Client: The surface this minibinder covers is a face of beta strands on a bacterial nickel-responsive regulator.

The target is: MANINEETQRFTVSLPKQLNDILDVKLQRHAYSSRSEYIRDLIREDMIRDEWKEGESELVGVLTLIYDHHQTGLVEKLVSIQHDHHVHVLCTTHVHIDHFNCLETIIIRGVGTRIEQLCNAISGLKGVRFAQLTRTATVPA

The starting design is: GSEEKYIYIPIPYTSADGRERVIRLKIPEEEFAKNLRLIQLSVEQTKRAVDEFFRRERERRRRRRRR

Computed backbone of the complex, before any changes:
Amino acid sequence: MANINEETQRFTVSLPKQLNDILDVKLQRHAYSSRSEYIRDLIREDMIRDEWKEGESELVGVLTLIYDHHQTGLVEKLVSIQHDHHVHVLCTTHVHIDHFNCLETIIIRGVGTRIEQLCNAISGLKGVRFAQLTRTATVPA
Amino acid sequence: GSEEKYIYIPIPYTSADGRERVIRLKIPEEEFAKNLRLIQLSVEQTKRAVDEFFRRERERRRRRRRR
């Protein structure tokens, strides 16, 4: 099969009116110039998600969390969980947002399932108020 | 020898009381040079997370006042 993925192909999609209206709102909100551009991004995101489930190679994710640093034992648990999940922390940023909230952004390299396990463990801790993992593709050496 | 140096990236946001504030991310210079695309992603994700968190906090406060 020659490079068929490199050619642009056309197809037609029919959507219920409500879904079509939602799509149009999302296009405008995200400043996409076309439906095709948005659909390509959705497919790429889905492909990244699959890579994270199957990969044996190291992947990179960005964990963003907001937590109450006054919560007893939380900071110690955060450190312990990072060491226990066999991942490599590339960079950590830490900011006191206000009296109640600390923000941490953690760039993590490792096997995708282990990064996801780490993020799930942190998300379940008492005192963690927001946790979101952004998945990326492997960074070339 | 060289000392460890840092890059500070400002991230503006709107706090729960409506005031504009700035978070300054502190990133080791060596990691910034090695991981520029990942740092950009991190900055973008941090802004989205902070904006979403304070949006939820404002909503919670509104619900409490209406009760």

How do they meet?

Consultant: The binder's second strand lies along target C91, T93 and V95, while its second helix crosses the sheet from V62 and I107 toward I66 and I97. Every structure and effect here is computed, with no laboratory measurement behind it.

Client: The first trial makes L25T and F54N in the binder. What happens?

Consultant: The pair is predicted to bind worse, so the start remains the current lead. Binder L25, on the second strand, rests against target T93, and F54, on the second helix, against target I97. Smaller, polar replacements probably weaken that nonpolar cover, but the variant has no reliable placement.

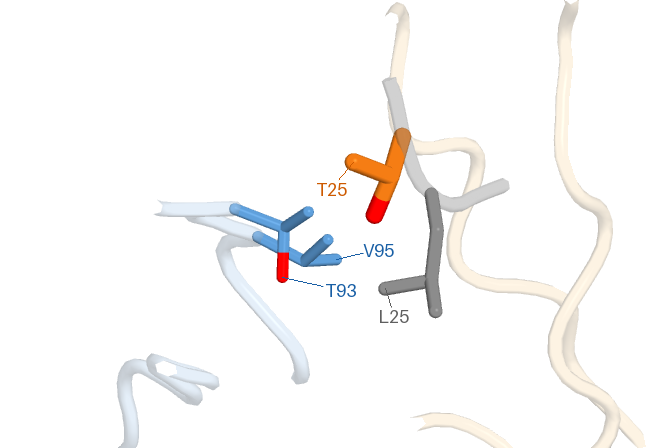
L25T overlaid on the earlier pose near target T93 and V95, with the old side chain gray, the new one orange and target residues blue. Here and below, any dashes link polar atoms that lie close in one sampled model; the text follows the consensus of the predictions, so the two can differ.

Client: What about Y13F with K34E?

Consultant: Predicted affinity increases, making this the current lead. On the first strand, Y13 contacts target I97, whereas F13 only grazes target V95. Position 34, in the first helix, makes no consistent contact either way. The binder shifts, losing some helix contacts but gaining hydrogen bonds from R21 to the target's I97 backbone and between the backbones of R24 and target H94. Better strand pairing may explain the gain.

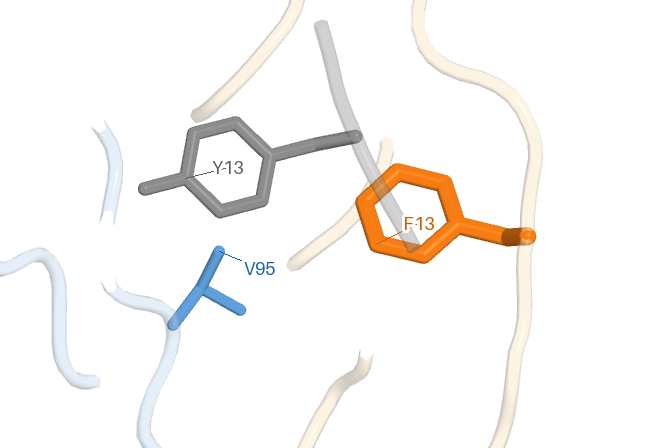
Y13F beside target V95, with the old binder overlaid on the new pose.

Client: And R37F with S42K?

Consultant: These are predicted to destabilize the complex and are dropped. In the second helix, F37 finds target V139 where R37 had no regular partner. S42 contacts target I107; K42 also reaches C91 and T105 and hydrogen bonds to T93. However, the binder moves and loses both newly gained strand hydrogen bonds, which may outweigh the additions.

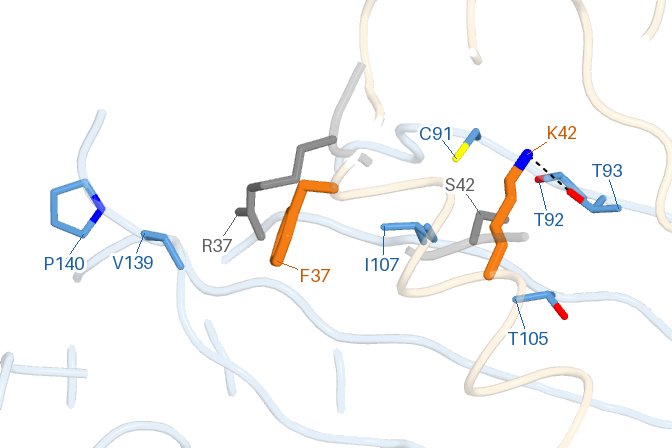
S42K and R37F with target C91, T93, T105, I107 and V139.

Client: How do L38K and L41T fare?

Consultant: The variant is expected to be a much weaker binder. Both leucines, in the second helix, cover target I107, and L38 also meets target L90. No dependable pose emerges afterward. A charge and a short polar side chain plausibly suit this greasy patch poorly.

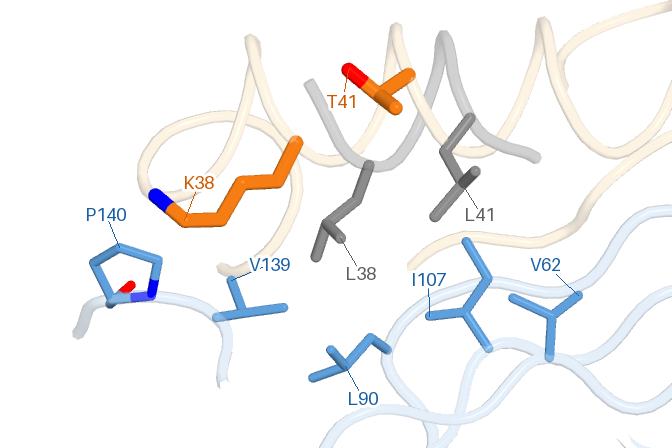
L38K and L41T overlaid on the earlier pose near target L90 and I107.

Client: What do T46V and F53L do?

Consultant: Predicted affinity decreases sharply. In the same helix, T46 hydrogen bonds to target T93 and T105, and F53 nestles among target I66, I97 and N101. The new arrangement is uncertain, but valine lacks the hydroxyl for those bonds and leucine offers less surface than the ring. Either loss could matter.

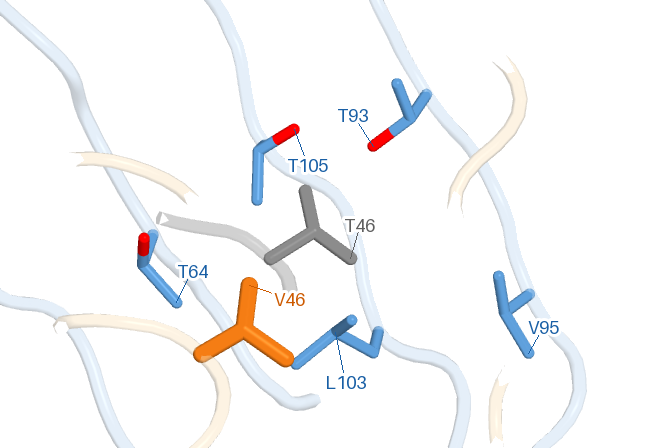
T46V with target T93, T105 and their neighbors.

Client: Suppose the edits are K47Y and R56M?

Consultant: They are expected to enhance affinity, and both enter the current lead. Neither residue at helix position 47 keeps a target contact, and M56 gives up the one R56 has with target F130. Elsewhere, binder F13 settles against target V95, while R21 gains contact with target I97 and a hydrogen bond to the H96 backbone. Any benefit seems indirect.

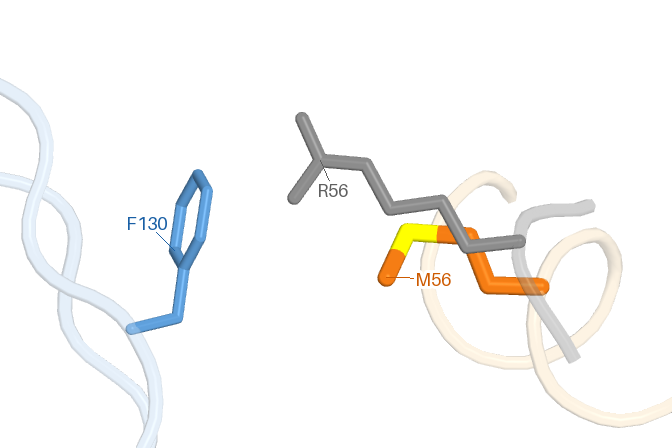
R56M beside target F130.

Client: What comes of A49R with F53H?

Consultant: This pair is predicted to bind far worse, with no trustworthy pose. Binder A49 sits against target L103, where a long, charged arginine may not fit. Histidine keeps a ring at 53, but a more polar one, probably less suited to target I66 and I97.

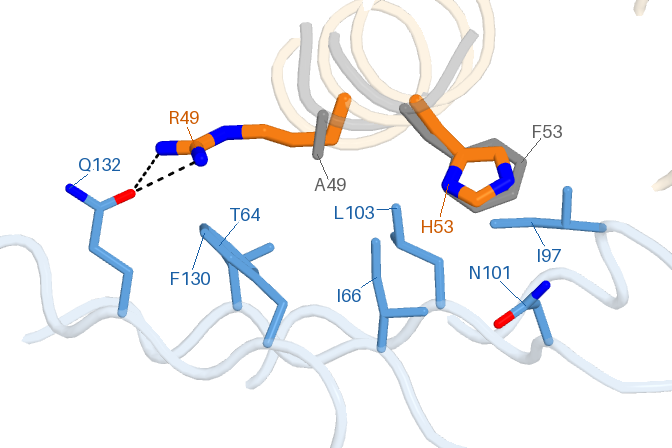
F53H and A49R with target I66, I97, N101 and L103.

Client: And K26P with F53L?

Consultant: The combination is predicted to destabilize the complex severely, leaving its geometry unresolved. On the second strand, K26 forms a backbone hydrogen bond with target T92. Proline lacks an amide hydrogen and tends to disrupt strands. F53L again removes the ring beside target I66 and I97, but with a second edit present, its share is unknown.

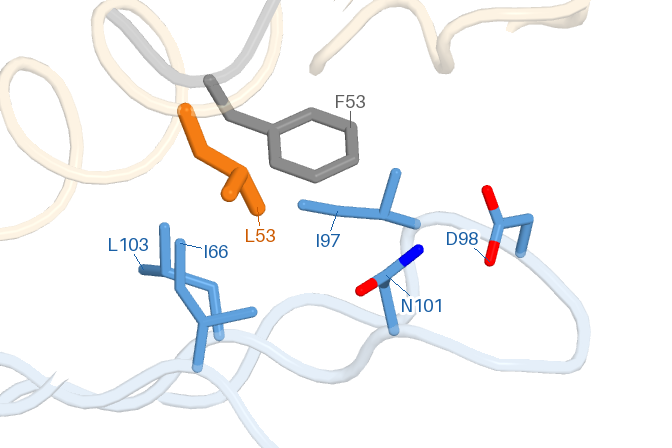
F53L overlaid on the earlier pose near target I66, I97 and N101.

Client: How does the design respond to I27M and Q45L?

Consultant: It is expected to be a stronger binder and becomes the current lead. M27, on the second strand, retains isoleucine's contact with target C91. In the helix, Q45's hydrogen bond to target T64 gives way to L45 lying against target V62, and binder S42 eases off target I107. Leucine against valine is a sensible nonpolar match, though either edit could supply the gain.

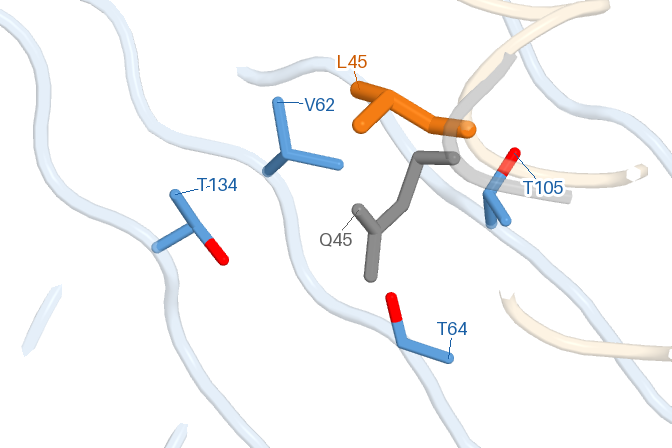
Q45L with target V62, T64, T105 and T134.

Client: What about N35H and M56R?

Consultant: Predicted affinity falls steeply, and the binder cannot be placed with confidence. N35, in a loop, has no lasting target contact, and M56 only brushes target I66. Earlier leads accommodate arginine at 56, and the contacts do not explain this result.

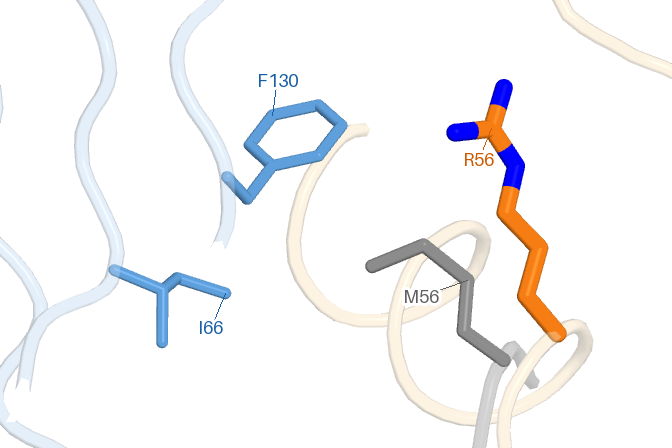
M56R near target I66 and F130.

Client: What is the effect of L45S with V50L?

Consultant: They are expected to reduce affinity. S45 only skims target V62 and T105, where L45 sits firmly against V62. Farther along the helix, L50 keeps target L103 but trades V95 for I97. Binder F13, L38 and T46 also lose packing against target V95, I107 and T93, respectively, suggesting a looser fit overall.

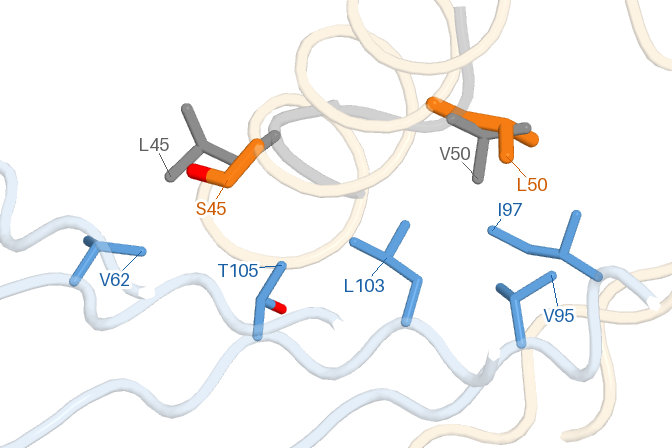
V50L and L45S with target V62, V95, I97, L103 and T105.

Client: And R24K with L25G?

Consultant: The design is predicted to bind much worse, and its pose is indeterminate. R24 pairs with target H94 through the backbone, which lysine could also do. Glycine, though, removes the side chain covering target C91 and T93 and makes the strand more flexible, so it is the likelier cause.

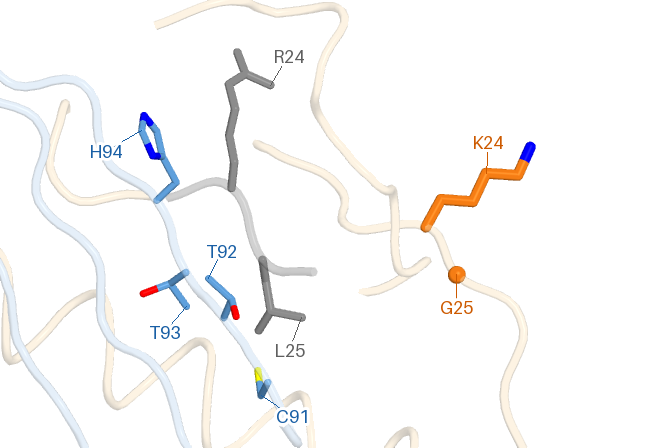
L25G and R24K overlaid on the earlier pose beside target C91, T92, T93 and H94.

Client: What happens with F13Y and L25I?

Consultant: A large decrease in affinity is predicted. Y13 makes only glancing contact with target V95, which F13 engages well. I25 likewise just grazes target C91, T92 and T93, and binder V50 loses target L103. The added hydroxyl or isoleucine's earlier branching may spoil the fit, despite the similar chemistry.

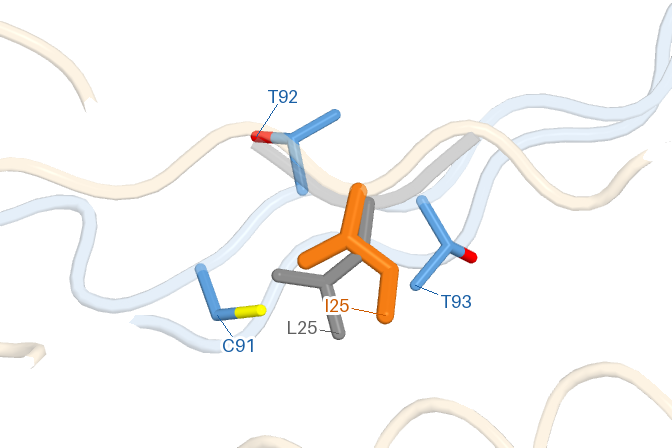
L25I with target C91, T92 and T93.

Client: How about R21S and S42W?

Consultant: These are expected to reduce affinity greatly, and no convincing pose forms. R21, on the second strand, lies against target I97 and hydrogen bonds to the backbone at H96 and I97, probably beyond serine's reach. S42 lightly touches target C91, T93, T105 and I107, in a space tryptophan may overfill.

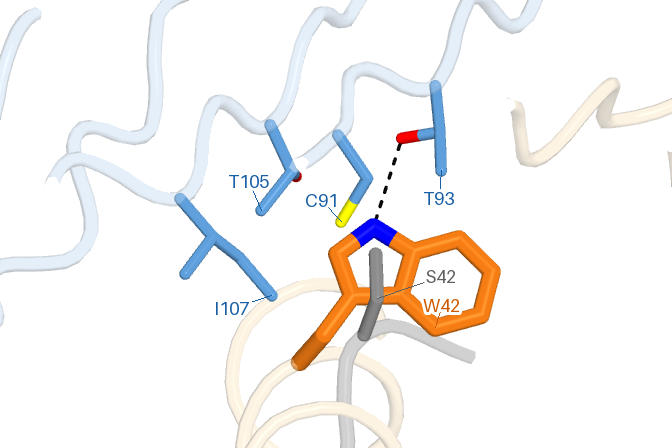
S42W among target C91, T93, T105 and I107.

Client: And R21K with K26R?

Consultant: Predicted affinity is essentially unchanged, so the current lead stays. K21 loses arginine's hydrogen bonds but lies along target V95 and I97, while R26 preserves the backbone bond to target T92. Those arginine bonds therefore appear dispensable when another long side chain takes its place.

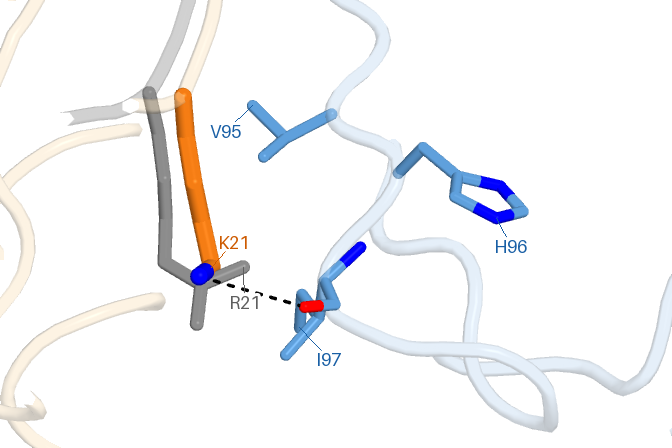
R21K with target V95, H96 and I97.

Client: What do L25Y and E31K do?

Consultant: Together they are predicted to destabilize the complex greatly. Y25 still covers target C91 and T93. In the first helix, E31 contacts target L90 and forms a salt bridge with R109; K31 does neither and may be repelled. The second helix gains contacts with target V60, I107 and T134 but loses L90 and L103, and binder R21 loses its bond to target H96. Charge reversal is a plausible cause, as is tyrosine's bulk.

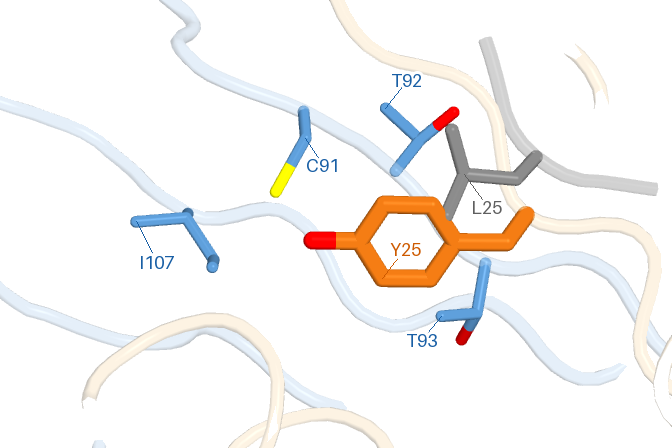
L25Y with target C91, T92, T93 and I107.

Client: Which design comes out best overall?

Consultant: The one carrying Y13F, I27M, K34E, Q45L, K47Y and R56M. It is predicted to bind far better than the start, with a confidently modelled interface.

Its sequence is: GSEEKYIYIPIPFTSADGRERVIRLKMPEEEFAENLRLIQLSVELTYRAVDEFFRMERERRRRRRRR

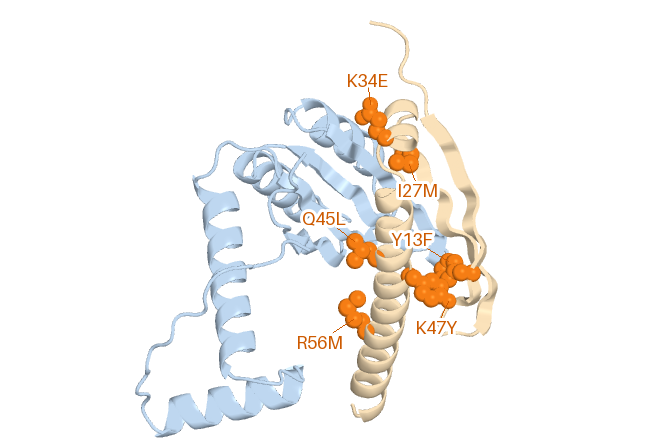
The final complex, with the target pale blue, the binder pale orange and side chains differing from the start as orange spheres.

Client: So what does this target want from a binder?

Consultant: The predictions favor a paired strand beside a largely nonpolar helix face, though edits made in pairs leave individual preferences inferred. On the strand, binder 24 and 26 bond through their backbones to target H94 and T92, with arginine or lysine tolerated at 21 and 26. I23, L25 and M27 cover target C91, T93 and V95, helped by F13 from the neighboring strand.

Along the helix, the predictions favor leucines at 38, 41 and 45 over target L90, I107 and V62, and a threonine at 46 bonding to target T93 and T105. Small residues suit 42 and 49, V50 covers target V95 and L103, and F53 and F54 meet the patch around target I97. From the first helix, acidic E31 complements target R109.

They disfavor proline or glycine in the pairing strand, bulk at 42 or 49, a positive charge at 31, and polar replacements for the nonpolar contacts. Even similar side chains deserve caution at 25 and 53, where every variant with a replacement is predicted to bind worse.